# Reading a nanobody interface with a glutaredoxin family protein

The target, a glutaredoxin family protein from an Actinomycetes bacterium: MPEQIQLTLVVRQGCHLCEVAEGNLARVLGRFSEEYPDTGYEVELAEIDSSPEFQKYTDEIPVLLINGKQVAFWRIDEDRVFEQLRILV

The starting binder, a nanobody (VHH): QVQLVESGGGVVQTGDSLMLSCTVSGHTFSTYAAGWFRQTPRKQREFVAAIGSSGRVMIYGNSVKGRFTVSRDNAKNMVYLRMNSLKPEDTAVYFCAVGKSILLMYLNPNYADYWGQGTQVTVSS

Structure prediction before any mutation:
């Protein structure tokens, strides 16, 4: 069985780039769900100051992980992330 | 506590424009993302639009993209929804909401922290 896609966006409260990244990811996921309605995913928004396991990313916030692998940081390229998700269909 | 009050709803005709307003009482509106949802007679609550706390990031539902514009005025604690080119299928009760994350509100309405009571918009054919 194919594994469900796991997305984690690592953020910090009050971070302007993080809010932009949230918008980017929302738009990518909207596009992805429309094109691949049968492919499931889960999204976690991880606050770094309460997430010890993500402390190594502190200078790269926001960070997007797909299936535990860092695929983007600081600025989220929507087309590139969409392609990363499409490959996992 | 945080209270949200929508206004500006009413009966309009196909093709008309309408602007909804939401007054957000409370001490920390500027730290919240804000958004608009609507509920149709089918009783499915649909994401319409959301705006980040700074007012610089906006997300729109596919059915309203290009026709609706969300905005905010943090000095006045206001959220707005400008609806252009209205269609009968836009008929719904429109709810204002605020939450900590624009992404989470987009993904699931249950992530909104506070809701208004709603305002009816009816678009005649």
């Amino acid at each position: 069985m194919p594994e469900q896609i796991q997305l984690t966006l690592v953020v910090r409260q009050g971070c302007h780039l993080c809010e932009v990244a949230e918008g980017n990811l929302a738009r990518v996921l909207g596009r992805f769900s429309e094109e691949y309605p049968d492919t499931g995913y889960e999204v976690e928004l991880a606050e770094i100051d309460s997430s010890p396991e993500f402390q190594k990313y502190t200078d790269e916030i926001p960070v997007l992980l797909i299936n535990g692998k860092q695929v983007a940081f600081w600025r989220i390229d929507e087309d590139r992330v969409f392609e990363q998700l499409r490959i996992l269909v | 506590q945080v209270q949200l009050v929508e206004s500006g709803g009413g009966v309009v005709q196909t093709g008309d424009s309408l602007m909804l307003s939401c007054t957000v009482s409370g001490h920390t509106f500027s730290t919240y993302a804000a958004g608009w949802f609507r509920q149709t007679p089918r009783k499915q609550r649909e994401f319409v639009a959301a705006i980040g706390s700074s007012g610089r990031v906006m997300i729109y539902g596919n059915s309203v993209k290009g026709r609706f514009t969300v905005s905010r005025d943090n000095a006045k604690n206001m959220v707005y929804l400008r609806m252009n080119s209205l269609k009968p299928e836009d008929t719904a009760v429109y709810f204002c909401a605020v939450g900590k994350s624009i992404l989470l509100m987009y993904l699931n309405p249950n992530y909104a922290d506070y809701w208004g009571q709603g305002t009816q918009v009816t678009v005649s054919s």

Residues are numbered sequentially along each chain, not by an antibody scheme. All structures and binding effects here are computed, not measured.

The site is a target helix, including E19 through G30, and the strand residues V43 and L45 beside it. The binder's CDR2 loop meets the helix at E19, V20, G23, A26 and R27. Its CDR3 loop hydrogen-bonds to the target's E22 and G30 and lays hydrophobic side chains across helix and strand. Each variant is made from, and compared with, the best design so far, called the reference.

## 1. S to Q at position 101

Replacing S with Q at position 101 is predicted to be unfavorable for binding. In CDR3, S101 hydrogen-bonds to the target's E22. Glutamine rests against E22 and L45 without making that bond, and the binder's S54 also loses its hydrogen bond to the target's E19. The short hydroxyl group seems better placed for this carboxylate than a longer amide. The starting design remains the reference.

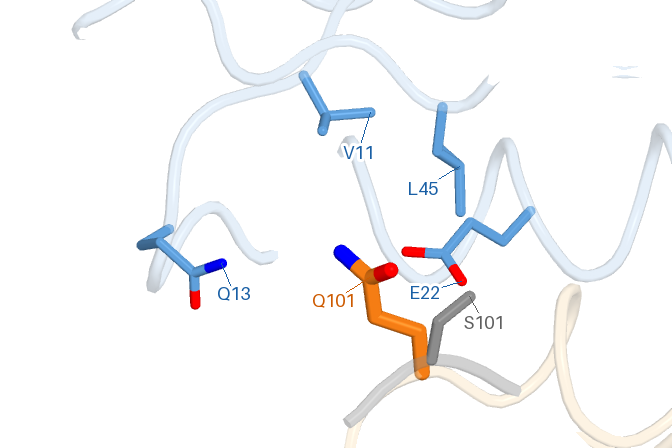
S to Q at position 101, with the old side chain gray, the new one orange and target residues, including E22 and L45, blue. Throughout, dashed lines are the polar contacts of just the one model drawn; a bond that most other predictions lack is treated as absent in the text.

## 2. V to K at position 57

Against the reference, the variant with V to K at position 57 ranks far lower for predicted binding. V57, in CDR2, lies against the target's E19 and V20. With lysine, the binder cannot be placed reliably, so there are no new contacts to read. A positive charge may be unwelcome near the target's R27, despite the acidic E19 nearby. V57 stays.

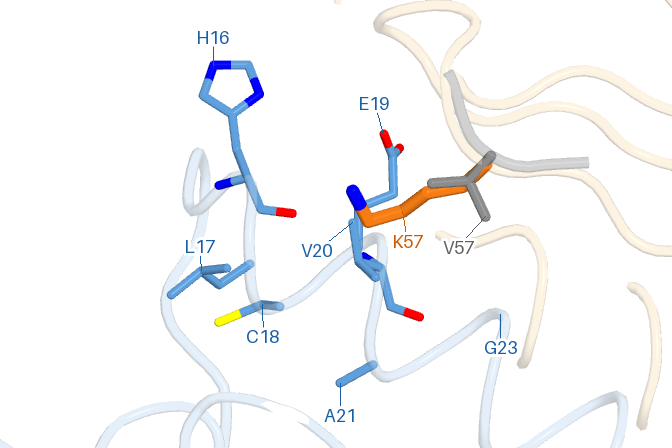
V to K at position 57, overlaid on the earlier design's pose near target residues E19, V20 and G23.

## 3. Y to V at position 106

Once Y is changed to V at position 106, the modelled interaction is about as strong as in the reference. Y106, in CDR3, touches the target's A26 and hydrogen-bonds to the backbone of G30. Valine keeps only the A26 contact. Elsewhere, the binder's L107 gains the target's L29, while the binder's I59 leaves A26. Gains and losses may roughly cancel, and the replacement is not carried forward.

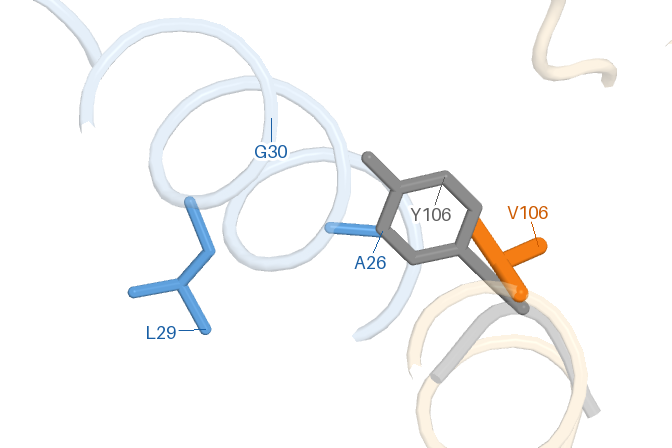
Y to V at position 106, with target residues A26, L29 and G30.

## 4. L to Y at position 107

Modelling suggests that with L to Y at position 107, the binder gains affinity. Leucine at this CDR3 position reaches only the target's V43, whereas tyrosine spreads over Y41, E42 and V43. The binder's L103 also picks up the target's L9 and V43, and its I59 meets the target's R27. The broad ring probably covers the strand better and helps seat the loop. This variant becomes the reference.

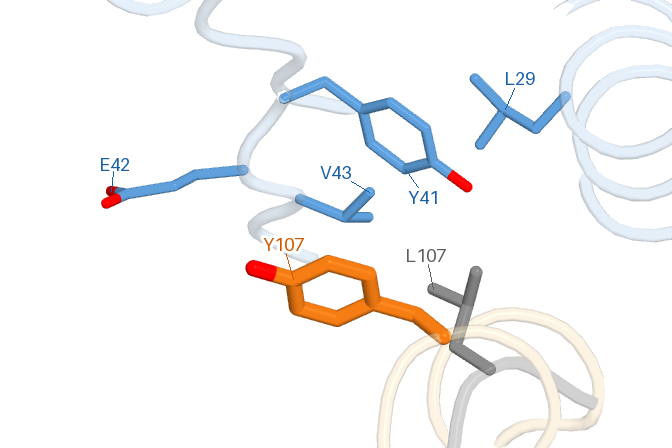
L to Y at position 107, with target residues L29, Y41, E42 and V43.

## 5. S to L at position 101

S to L at position 101 is computed to be strongly unfavorable for binding. Leucine cannot supply serine's side-chain hydrogen bond to the target's E22, and no trustworthy bound arrangement emerges. Taken with the glutamine variant, this suggests that the position needs a residue both small and polar. S101 is retained.

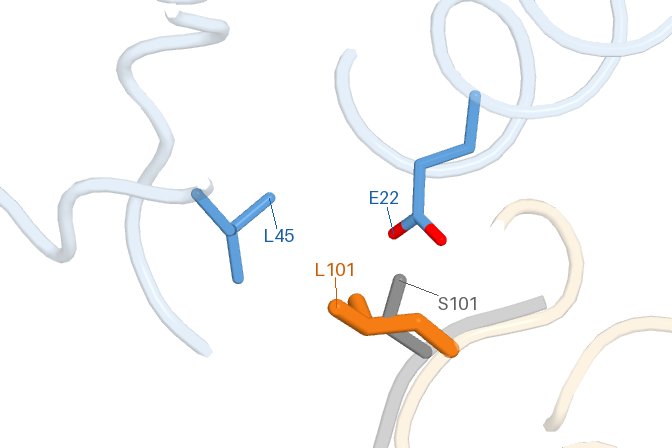
S to L at position 101, with target residues E22 and L45.

## 6. L to F at position 104

Compared with the reference, the variant with L to F at position 104 ranks much lower for predicted binding. Either side chain contacts the target's L45, so look at the CDR3 neighbours. I102 and L103 lose their backbone hydrogen bonds to the target's E22, and L103 parts from the target's L9.

The larger ring probably shifts the loop. New contacts from the binder's S54, R56 and Y106, to the target's E19, H16 and G30 respectively, do not appear to compensate. L104 stays.

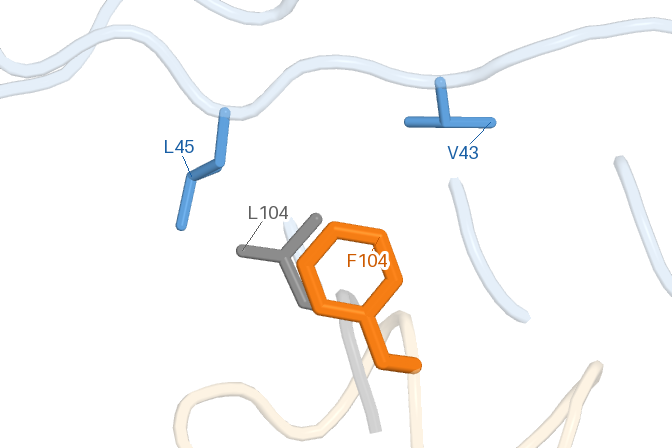
L to F at position 104, with target residues V43 and L45.

## 7. Y to Q at position 107

Once Y is changed to Q at position 107, the predicted interaction is severely undermined. Where tyrosine covers the target's Y41, E42 and V43, glutamine only grazes L29, Y41 and V43. The binder's L103 also loses the target's L9. A flexible polar chain seems a poor substitute for a broad ring on this surface, and the reference keeps Y107.

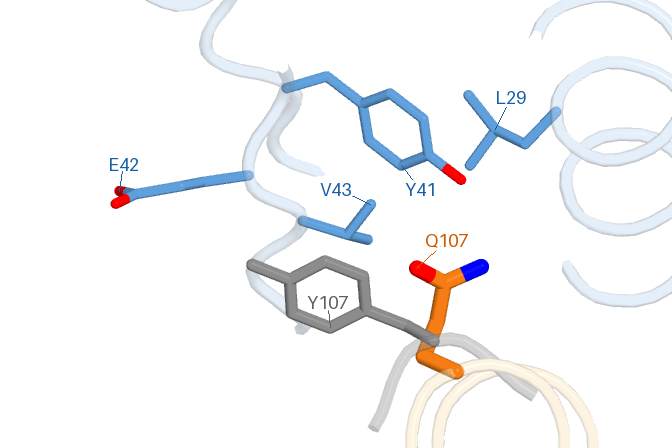
Y to Q at position 107, with target residues L29, Y41, E42 and V43.

## 8. G to L at position 52

With G to L at position 52, modelling points to a large loss of affinity. G52, in CDR2, makes only glancing contact with the target's E19, and the leucine variant has no dependable placement on the target. Glycine can matter without contributing contacts: it may leave room for a close approach, or allow a backbone shape that leucine resists. G52 stays.

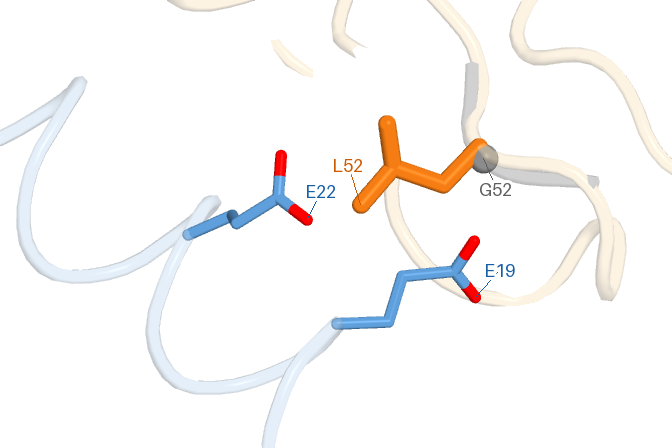
G to L at position 52, overlaid on the earlier design's pose with target residues E19 and E22.

## 9. R to K at position 56

R to K at position 56 is predicted to be roughly neutral for binding. Arginine at this CDR2 position just brushes the target's H16, and lysine finds no lasting partner. The replacement keeps the positive charge at the edge of the interface, which plausibly explains why so little changes. The reference keeps R56.

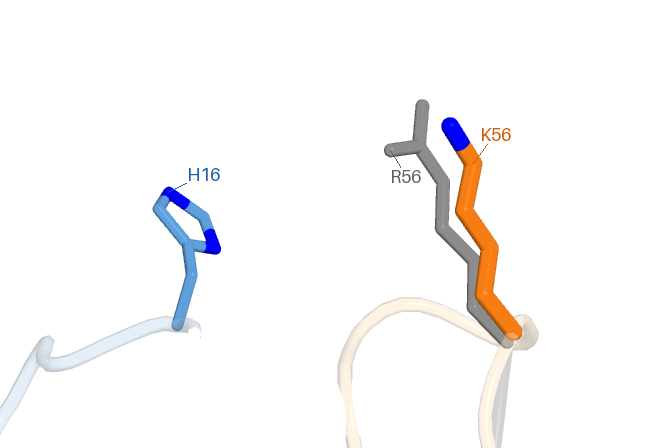
R to K at position 56, with target residue H16.

## 10. S to R at position 53

Benchmarked against the reference, the variant with S to R at position 53 ranks higher for predicted binding. S53, in CDR2, hydrogen-bonds to the target's E19 through its backbone and its side chain. Arginine keeps the backbone bond and exchanges the hydroxyl's bond for a salt bridge. Pairing opposite charges is the likely source of the gain. This variant, carrying R53 and Y107, becomes the reference.

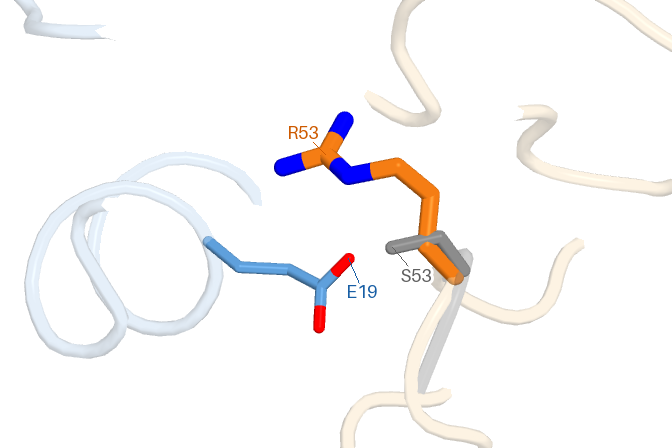
S to R at position 53, with target residue E19.

## 11. M to P at position 58

Once M is changed to P at position 58, the modelled interaction is strengthened. This CDR2 position makes a backbone hydrogen bond to the target's R27 before and after. The differences lie elsewhere: the binder's framework residue N62 settles against the target's G30, while its I59 loses contact with R27.

Proline restricts the backbone and may hold it in a useful shape, though the contacts alone do not establish this. P58 joins R53 and Y107 in the reference.

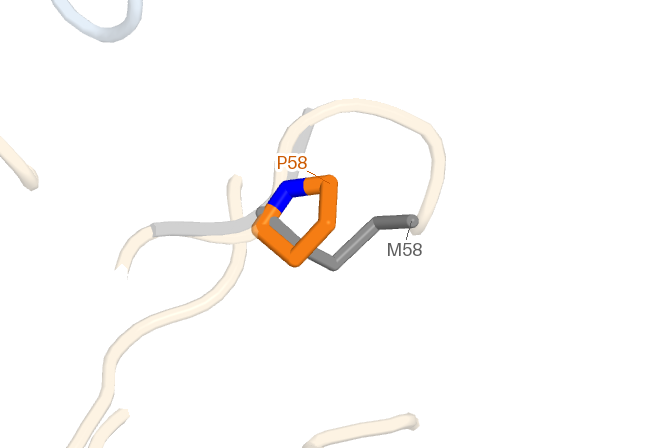
M to P at position 58, with no target residue near enough to be drawn.

## 12. Y to F at position 107

Modelling suggests that with Y to F at position 107, the binder loses affinity. Phenylalanine covers the same target residues as tyrosine: Y41, E42 and V43. Farther off, the binder's N62 loses its close fit against the target's G30, and its S54 gains a hydrogen bond to the target's E19. The tyrosine hydroxyl appears to matter, but the contacts do not show why. Y107 is retained.

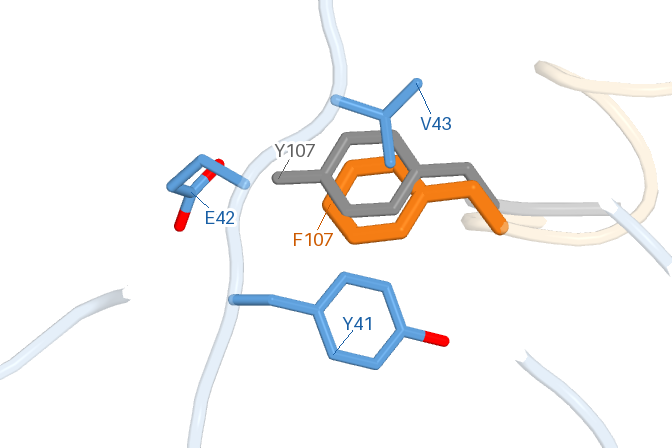
Y to F at position 107, with target residues Y41, E42 and V43.

## 13. Y to L at position 106

Y to L at position 106 is expected to be unfavorable for binding. In this reference, Y106 lies against the target's A26 and L29 and hydrogen-bonds to the G30 backbone. Leucine hardly reaches A26. The binder also loses the salt bridge from its R53 to E19, the contact from its I59 to A26 and the hydrogen bond from its N62 to G30. In exchange, its S54 and N62 gain hydrogen bonds to the target's E19 and E34, respectively.

Valine is tolerated here in variant 3, so losing the ring is not always costly. The difference could lie in leucine's shape or in the replacements adopted since. Y106 stays.

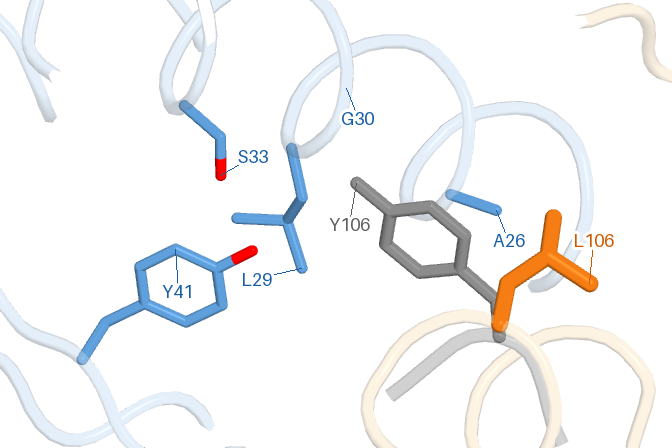
Y to L at position 106, with target residues including A26, L29 and G30.

## 14. P to W at position 58

Set against the reference, the variant with P to W at position 58 ranks far lower for predicted binding. The backbone hydrogen bond to the target's R27 survives. The binder's R53 adds close contact with the target's E19, while its N62 no longer rests against the target's G30. These small shifts do not explain so large a drop, which may reflect both the loss of proline's constraint and the bulk of tryptophan. P58 stays.

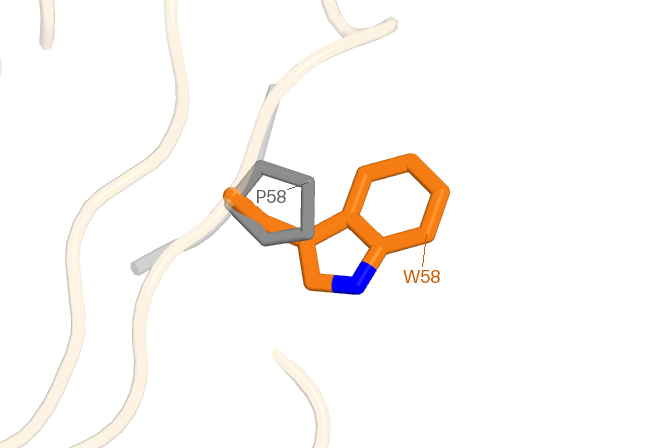
P to W at position 58, with no target residue near enough to be drawn.

## 15. V to E at position 57

Once V is changed to E at position 57, the predicted interaction is essentially preserved. Glutamate keeps valine's contacts with the target's E19 and V20 and adds a salt bridge to R27. That gain may be offset by repulsion from E19 or by the cost of stripping water from a charge. A nearby R27 would also help explain why glutamate is tolerated here and lysine is not. The reference keeps V57.

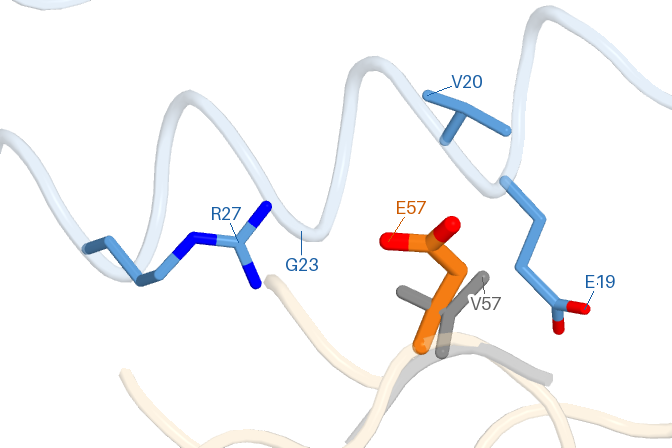
V to E at position 57, with target residues E19, V20, G23 and R27.

## 16. L to G at position 103

With L to G at position 103, modelling indicates a steep loss of affinity. L103, in CDR3, sits between helix and strands, touching the target's L9, E22, L25, A26 and V43, while its backbone hydrogen-bonds to E22. The glycine variant yields no convincing complex. Removing the side chain probably empties a largely hydrophobic hollow and loosens the loop. L103 stays.

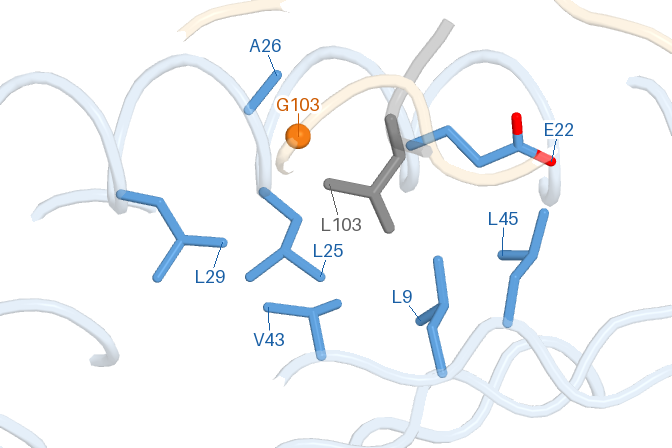
L to G at position 103, with target residues including L9, E22, L25, A26 and V43.

## What this target wants from a binder

The best design overall: QVQLVESGGGVVQTGDSLMLSCTVSGHTFSTYAAGWFRQTPRKQREFVAAIGRSGRVPIYGNSVKGRFTVSRDNAKNMVYLRMNSLKPEDTAVYFCAVGKSILLMYYNPNYADYWGQGTQVTVSS

It carries S to R at position 53, M to P at position 58 and L to Y at position 107. It ranks far above the starting design for predicted binding, and its interface is modelled with confidence.

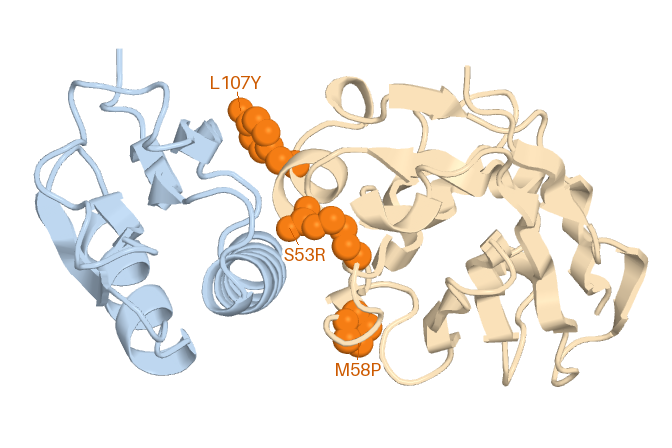
The whole final complex, with the target pale blue, the binder pale orange and the side chains that differ from the start as orange spheres.

In CDR3, the predictions favor a small polar serine at 101 and an undisturbed backbone at 102 and 103, all hydrogen-bonding to the target's E22. They favor leucine at 103 between helix and strands, leucine at 104 against the target's L45, and tyrosine at 107 across the target's Y41 to V43. Tyrosine also suits 106, although valine does about as well in the starting design.

In CDR2, they favor glycine at 52, arginine at 53 to pair with the target's E19, and proline at 58, where the backbone bonds to the target's R27. There is some freedom at 56, which accepts arginine or lysine, and at 57, which accepts valine or glutamate.

The predictions argue against added bulk at binder positions 52, 101 and 104, lysine at 57, tryptophan at 58, leucine at 106 and removal of the side chain at 103. At 107, giving up the hydroxyl costs predicted affinity, and exchanging the ring for glutamine's polar chain costs a great deal.